The target is an EthD domain-containing protein from Aeromicrobium.

Target sequence: MTTTAVPRPGHVDIMYAVVTAEALDRDDPLPEGLEPLLRRNGASEELMAMWRERPHAQVLVQVAPLAGAGEAHVQMRSAAFSLAAEHDGLVVDLALPRLLEPPTGAVRLEYADAWVLVHYDVASRGVLGTRGLESFGLPELCVKVPEGAEAAMVGAVTSGLTHRLLTEWPHVDPVGPAVVTLRDIAYGLGDPQADTIGTERRVRVEMGYDDVAHELDVTLLDNPAVLFR

Starting nanobody sequence: QVQLQESGGGLVQAGGSLRLSCAASGSLGIYIGSGWYRQAPGKQRELLASILRNGSTDYADSVKDRFTISRDNAKNTVYLQINSLKPEDTAVYYCNSAYLYGGDDAELYWGQGTQVTVSS

Structure prediction before any mutation:
């Protein structure tokens, strides 16, 4: 067992597509087989129907230094949404990939579920993973659901932990002990009033970097039910 | 706060299908996720399927190919489609759902259950 730190890449790649019914200045090709991945990553049938009406794309790309990755993501997504709004389009985050809902407010990095999907691992029952942390130069999480714990509760903790990672990385290496509060969870889930939630209810976690799998292994040290009534 | 009402159970012949519903009503917070369970007489409650707020699902091995969990976000309703039913599937079926509220409240709610009876 090592306390290996997470490797820091020098840069991250940020890629979005704005899809429209008619071509804009460019009509860029999109990757083959995109639609099943968008569905896997949470696109509703209603949103997929809207996407199919918009066969033309303009791809936006930025390579950003690691230290500025969060700001660059916010800027690029905001720009993509603005272009989409001007042309009755939609935005795809090409890294996951993920078809984004039209925004209801300003782009906020702290709302982690807008950036990172928490999902059941297809290979392992009772394991949660993430998709989207690699866009920020982080390994994805691998979270074992403790025996007897509700997966939804562990998912909430994972969203809160992801919020901490997005706001602290790369200044703070995630390896080691951490605490996830109910406020962290509220931020992760996108609660606009998260700043009013107290920090007294919490779970302890331990994170280790698995350099073979390139994953952060997360162990819950407290039962997540302590966060629920 | 939140009340969960299960429906859609009943008597069905082996090989048949039912769609169970779990409708949430009341003062809804931020949805976190749901599970469907069953309990036959004299047996422990068994988790069958789970769904997270983003639609990600998981299933017990015993039902993976026959049961499907889904959610209609607009209706705040979680479904369990149960196909190719066997007499061994006879049980009371329960749902739960977890919500986050402002003011330091997070809650797990259970429905009261709906009976599924499969005749041979």
């Amino acid at each position: 067992m090592t306390t290996t730190a997470v490797p820091r890449p020098g840069h991250v790649d940020i890629m979005y597509a704005v899809v429209t019914a008619e071509a804009l200045d460019r009509d860029d090709p999109l990757p083959e087989g995109l639609e099943p991945l968008l569905r896997r990553n949470g696109a509703s049938e209603e949103l997929m129907a809207m996407w199919r009406e918009r066969p033309h794309a303009q791809v936006l790309v930025q390579v950003a230094p690691l230290a500025g990755a969060g700001e660059a993501h916010v800027q690029m997504r905001s720009a993509a949404f603005s272009l989409a709004a001007e042309h009755d389009g939609l935005v795809v985050d090409l890294a996951l990939p993920r078809l984004l809902e039209p925004p209801t407010g300003a782009v906020r990095l702290e709302y982690a579920d807008a950036w990172v999907l928490v999902h059941y691992d297809v290979a392992s029952r009772g394991v949660l993973g993430t998709r989207g942390l690699e866009s920020f130069g982080l390994p994805e999480l691998c979270v074992k659901v403790p025996e007897g714990a509700e997966a939804a509760m562990v998912g909430a903790v994972t969203s809160g932990l992801t919020h901490r990672l997005l706001t602290e990385w790369p200044h703070v290496d995630p390896v080691g002990p951490a605490v996830v509060t109910l406020r962290d969870i509220a931020y992760g889930l996108g609660d606009p009033q998260a700043d009013t939630i107290g920090t007294e209810r919490r779970v302890r976690v331990e994170m280790g970097y698995d350099d073979v799998a390139h994953e952060l292994d997360v162990t819950l040290l407290d039962n997540p039910a302590v966060l629920f009534r | 706060q939140v009340q969960l009402q299960e429906s859609g159970g009943g008597l069905v012949q082996a090989g048949g299908s039912l769609r169970l519903s779990c409708a949430a009503s009341g003062s809804l917070g931020i949805y976190i996720g749901s599970g469907w369970y069953r309990q036959a007489p004299g047996k422990q409650r068994e988790l069958l399927a789970s769904i997270l707020r983003n639609g990600s699902t998981d299933y017990a091995d015993s039902v993976k190919d026959r049961f499907t969990i889904s959610r209609d976000n607009a209706k705040n309703t979680v479904y369990l489609q149960i196909n190719s039913l066997k007499p061994e599937d006879t049980a009371v079926y329960y749902c739960n759902s977890a919500y986050l509220y402002g003011g330091d409240d997070a809650e797990l709610y259970w429905g009261q259950g709906t009976q599924v009876t499969v005749s041979s």

All structures and outcomes here are computed rather than measured, with each change judged by how a structure prediction model rates the interface.

## Y99F

Does the binder need the hydroxyl that Y99F removes from CDR3? Predicted affinity stays about the same, so the starting design remains the reference, the best design so far. Either ring only grazes the target's F228, which suggests the hydroxyl has little to do at the interface.

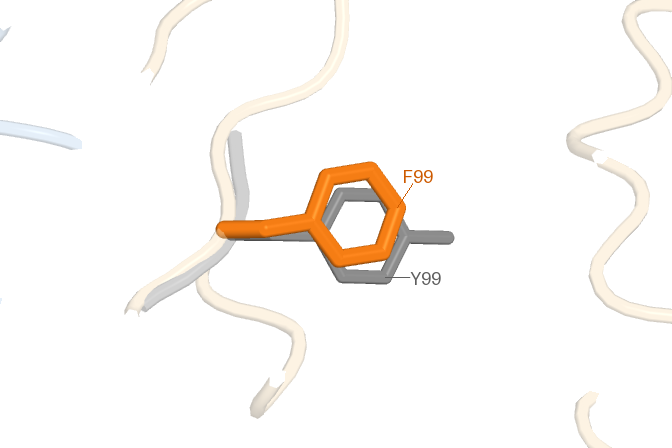
Y99F, with the old side chain gray and the new one orange; target residues, blue in close-ups, are too distant to appear here. In every panel, a dashed line is a polar contact in that particular model; some don't hold up in repeat predictions, and the text doesn't count them.

## G103W

What happens when G103W puts the largest side chain in place of a CDR3 glycine? Predicted affinity drops sharply. Glycine only brushes the target's I197, while tryptophan rests against G198 in the same target loop. That added contact does not explain the loss; the binder's loop may need glycine's small size or backbone freedom.

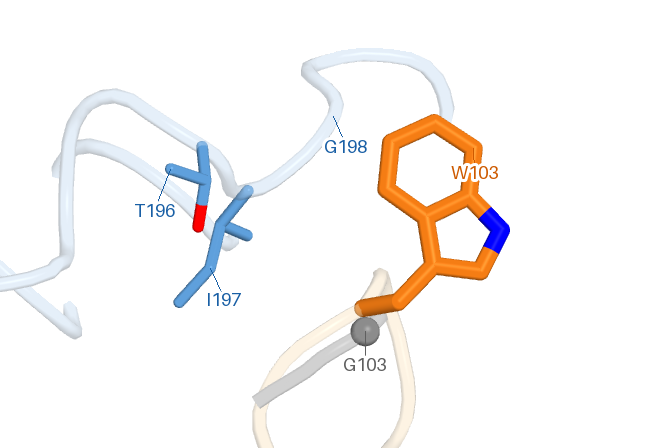
G103W beside target residues T196, I197 and G198.

## L108A

Can a CDR3 leucine be trimmed, as in L108A? By the model, this variant is far less likely to bind. Leucine lies against the target's E150 and M153, whereas alanine scarcely reaches M153 and F228. The longer hydrophobic side chain probably fills space that a methyl group leaves empty.

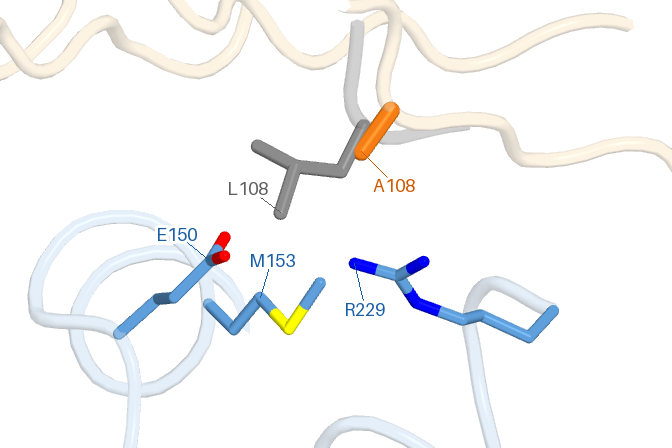
L108A with the target's E150, M153 and R229.

## D104F

How does D104F, trading a CDR3 charge for an aromatic ring, fare? Predicted affinity increases, and this variant becomes the reference.

The aspartate touches the target's I197, hydrogen-bonds to the backbone of G198, and bonds through its own backbone to R201. Phenylalanine keeps only faint contact with I197 and R201. Elsewhere, the binder's I30 and L100 lose their packing against target L189 and L182, respectively, but the binder's D105 gains a salt bridge to R201. Any benefit may therefore come from the loop settling differently, since the ring itself touches so little.

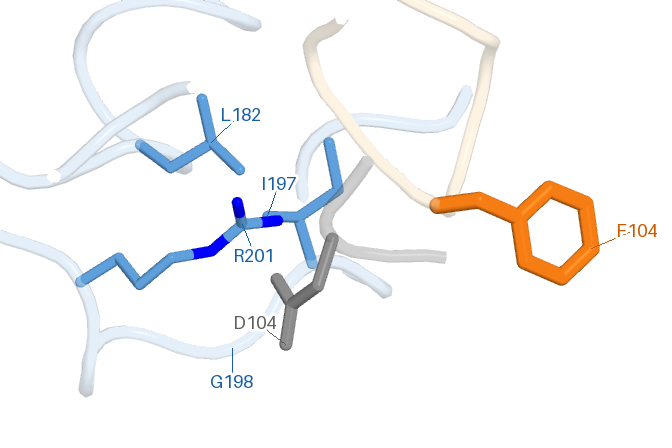
D104F among target residues L182, I197, G198 and R201.

## G103F

With F104 next door, does the loop accept G103F? The model makes binding much less likely. Glycine lightly touches the target's D191, Q193, T196 and I197, but phenylalanine finds no lasting partner. Gains elsewhere, from binder D58 to the backbone of target G126 and from binder L100 to target L182, do not compensate. Both aromatic replacements are costly here, suggesting that this stretch of CDR3 cannot accommodate bulk.

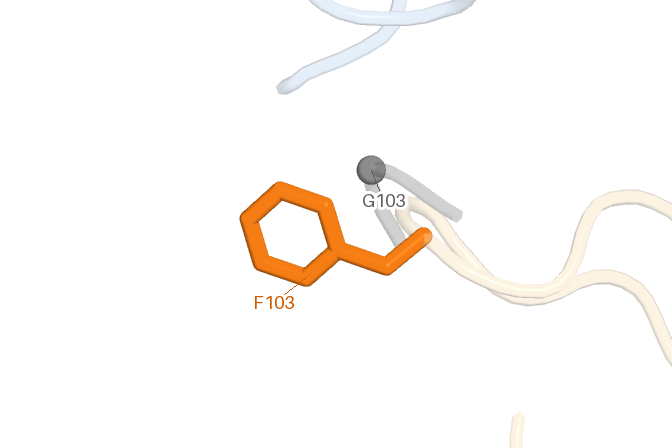
G103F, with the old binder laid onto the new pose and no target residue near enough to draw.

## G102P

What about stiffening the neighbouring glycine position with G102P? The variant is more likely to bind, by the model, and becomes the reference, carrying D104F with it. Where glycine skims the target's loop residues D191 and Q193, proline sits against D191. The binder also gains hydrogen bonds from the G103 backbone to target T196 and from D58 to the backbone of target G126. Proline restricts backbone rotation, so it may hold CDR3 in a shape that suits this surface.

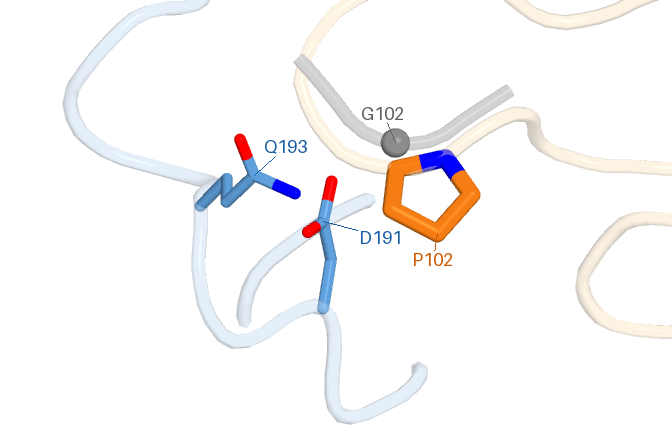
G102P next to the target's D191 and Q193.

## L100W

Does a larger side chain in CDR3, through L100W, make a difference? Predicted affinity hardly moves, and the reference stands. Leucine contacts the target's A186, L189 and D191. Tryptophan keeps these, adds L182, I185 and F228, and hydrogen-bonds to D191. Among other shifts, however, the binder's I30 loses target D191, and its I32 loses target L189 and F228. The gains in CDR3 may be offset by these losses in CDR1.

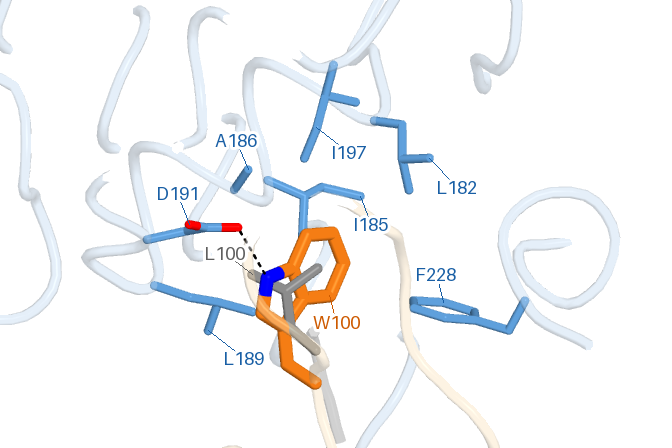
L100W with target residues including L182, I185, A186, L189, D191 and F228.

## L52Q

Can CDR2 take the polar change L52Q? A large decrease in predicted affinity follows. Leucine lies across V118, H119 and Y120 on a target strand. The model cannot place the variant with confidence, so its contacts are unknown, but a polar amide plausibly makes a poor substitute for that hydrophobic packing.

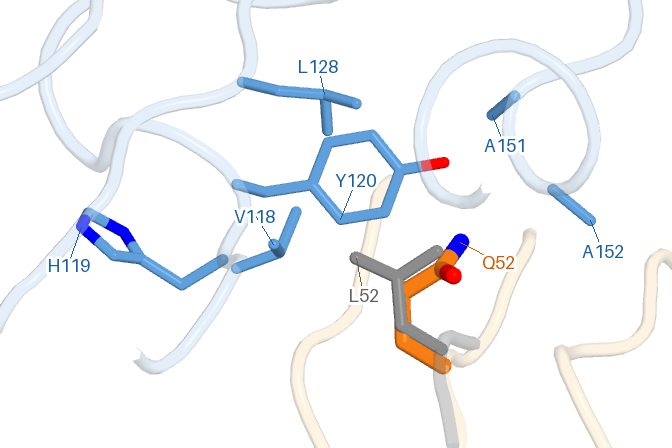
L52Q laid onto the reference pose, with target residues including V118, H119 and Y120.

## F104D

Now that P102 is present, what does restoring the aspartate with F104D do? The model finds binding about equally likely, so the reference keeps F104. Both side chains make only glancing contact with the target's L182 and I197, and the reversal loses the hydrogen bond from binder G103 to target T196. The earlier advantage of phenylalanine seems to depend on context, perhaps because proline now shapes the loop.

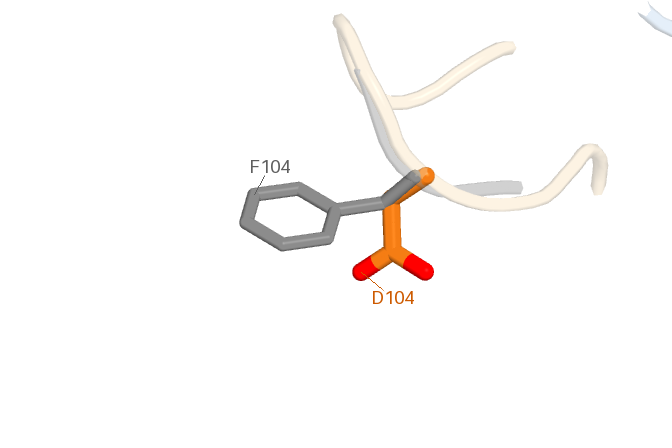
F104D, with no target residue close enough to show.

## L100G

What if L100G removes this CDR3 side chain altogether? Predicted affinity falls steeply. Leucine covers A186 and L189 on a target helix, along with nearby D191, and the glycine variant yields no reliable pose. Since tryptophan is tolerated, the position probably needs a substantial side chain against the helix, though glycine may also loosen the loop.

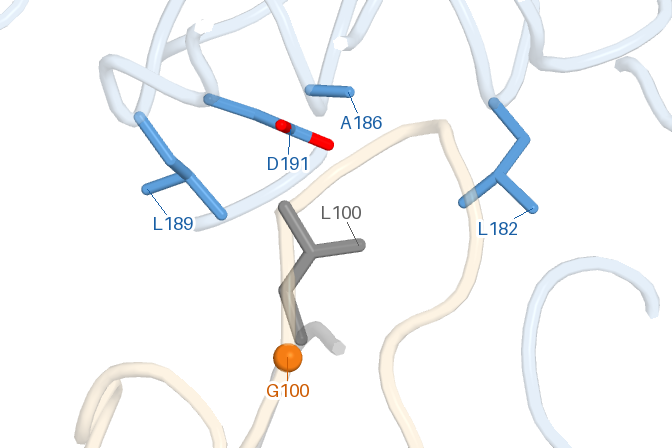
L100G laid onto the reference pose, beside target L182, A186, L189 and D191.

## E107D

Does it matter if E107D shortens a CDR3 side chain while keeping its charge? Predicted affinity is essentially unchanged, and the reference keeps E107. Glutamate leans on the target's R229, while aspartate only grazes F228 and R229. The backbone hydrogen bond between binder L108 and target R229 also disappears, so neither interaction appears decisive.

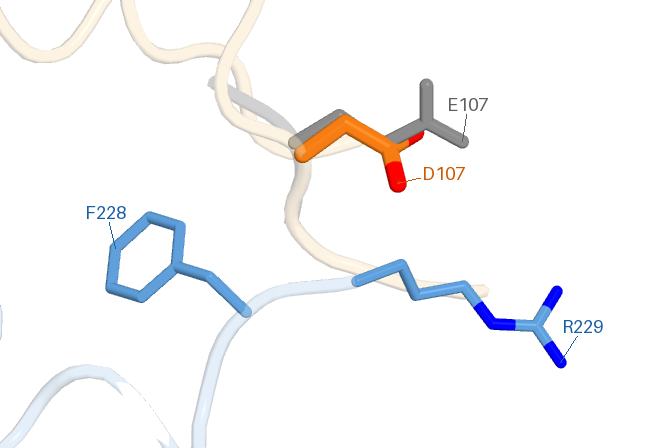
E107D near the target's F228 and R229.

## A106S

How does CDR3 respond to the extra hydroxyl of A106S? Binding becomes less likely, by the model. Like alanine, serine sits against the target's F228 and pairs backbone to backbone with R229, and it adds a hydrogen bond to the backbone of L227. These contacts do not account for the decrease. Possibly, taking the hydroxyl out of water costs more than the new bond returns.

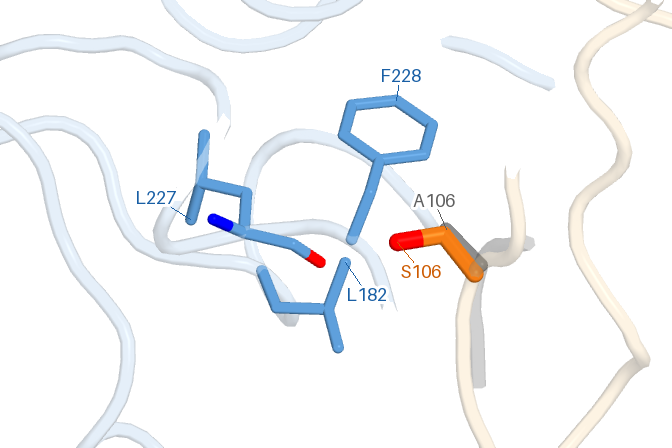
A106S with target residues L182, L227 and F228.

## I30W

What does enlarging a CDR1 residue with I30W bring? Predicted affinity decreases greatly. Isoleucine touches the target's D191; tryptophan spreads over G190, D191 and P192 and hydrogen-bonds to the backbone of L189. Meanwhile, the binder's I32 trades target F228 for M153, and its L52 trades target V118 and H119 for A152. The large ring may win its local contacts at the expense of the fit elsewhere.

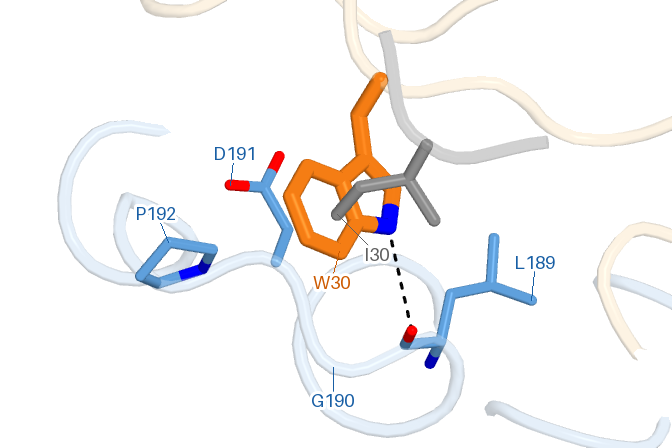
I30W alongside target L189, G190, D191 and P192.

## L52I

Is CDR2 sensitive to the altered branching of L52I? The variant is about as likely to bind as the reference, by the model, and is not carried forward. Isoleucine retains leucine's packing against the target's V118 and H119, though not Y120. Set beside L52Q, this suggests that hydrophobic character matters more here than exact shape.

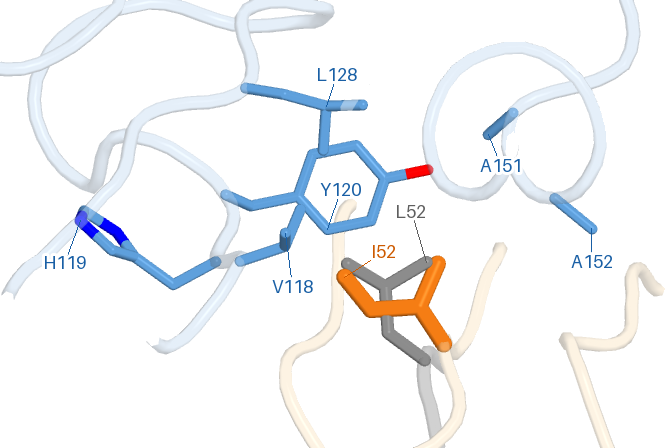
L52I with the target's V118, H119, Y120, L128, A151 and A152.

## L100Y

Where does L100Y, with its ring and hydroxyl, leave the design? Predicted affinity holds roughly level, and leucine stays. Tyrosine covers the same target residues, A186, L189 and D191, and adds a hydrogen bond to D191. Binder F104 gains contact with target R229, but binder I30 and G103 lose their links to target D191 and T196, respectively. As with tryptophan, the exchanges appear to cancel.

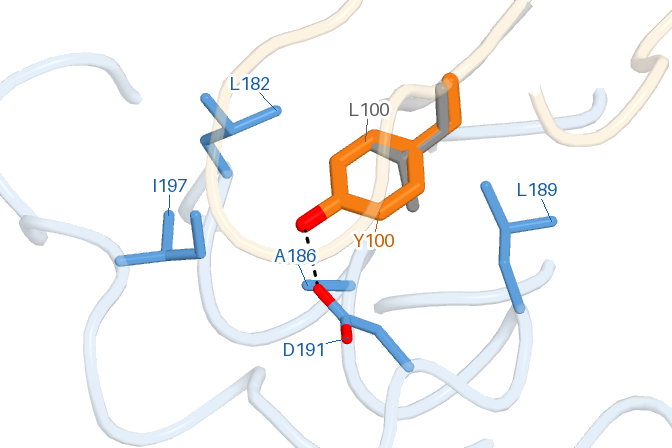
L100Y among target residues L182, A186, L189, D191 and I197.

## G33Y

What follows when G33Y gives a CDR1 glycine an aromatic side chain? The model rates binding as far less likely. Glycine just brushes the target's A152, whereas tyrosine presses against A152, M153 and F228 and hydrogen-bonds to E150. The binder shifts its pose and, despite some other new contacts, its I32 leaves target A152 and its L52 leaves target V118 and H119. Glycine probably allows a close approach that the ring obstructs.

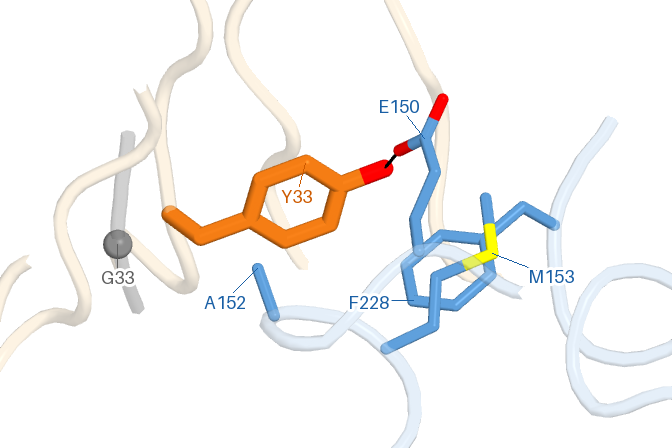
G33Y with target residues E150, A152, M153 and F228.

## The resulting design

The best design carries G102P and D104F. Its predicted affinity is far higher than that of the starting nanobody, and the model is confident in its interface.

Final sequence: QVQLQESGGGLVQAGGSLRLSCAASGSLGIYIGSGWYRQAPGKQRELLASILRNGSTDYADSVKDRFTISRDNAKNTVYLQINSLKPEDTAVYYCNSAYLYPGFDAELYWGQGTQVTVSS

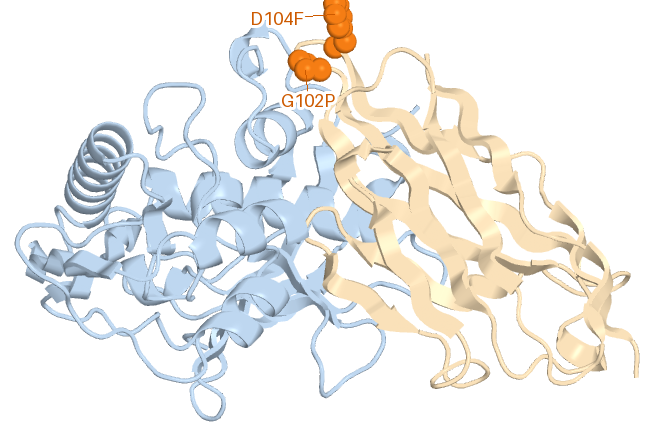
The whole complex, with the target pale blue, the binder pale orange and the side chains changed by G102P and D104F as orange spheres.

The predictions favor a binder with substantial hydrophobic side chains at three positions: leucine or isoleucine at 52 against the target's V118 to Y120 strand, leucine or a large aromatic at 100 against the helix bearing A186 and L189, and leucine at 108 against E150 and M153. Polar contacts accompany these, including binder Y37 and N96 with target E150, binder R53 with target D113, and binder D105 with target R201 and R229, though no variant tests them directly.

Within the binder's CDR3, the predictions favor proline at 102, glycine at 103 and alanine over serine at 106. Positions 99 and 107 tolerate conservative changes, and 104 takes either phenylalanine or aspartate once P102 is present. The model disfavors glutamine at 52, cutting back the side chain at 100 or 108, and bulky aromatics at 30, 33 or 103, even where the ring makes new contacts of its own.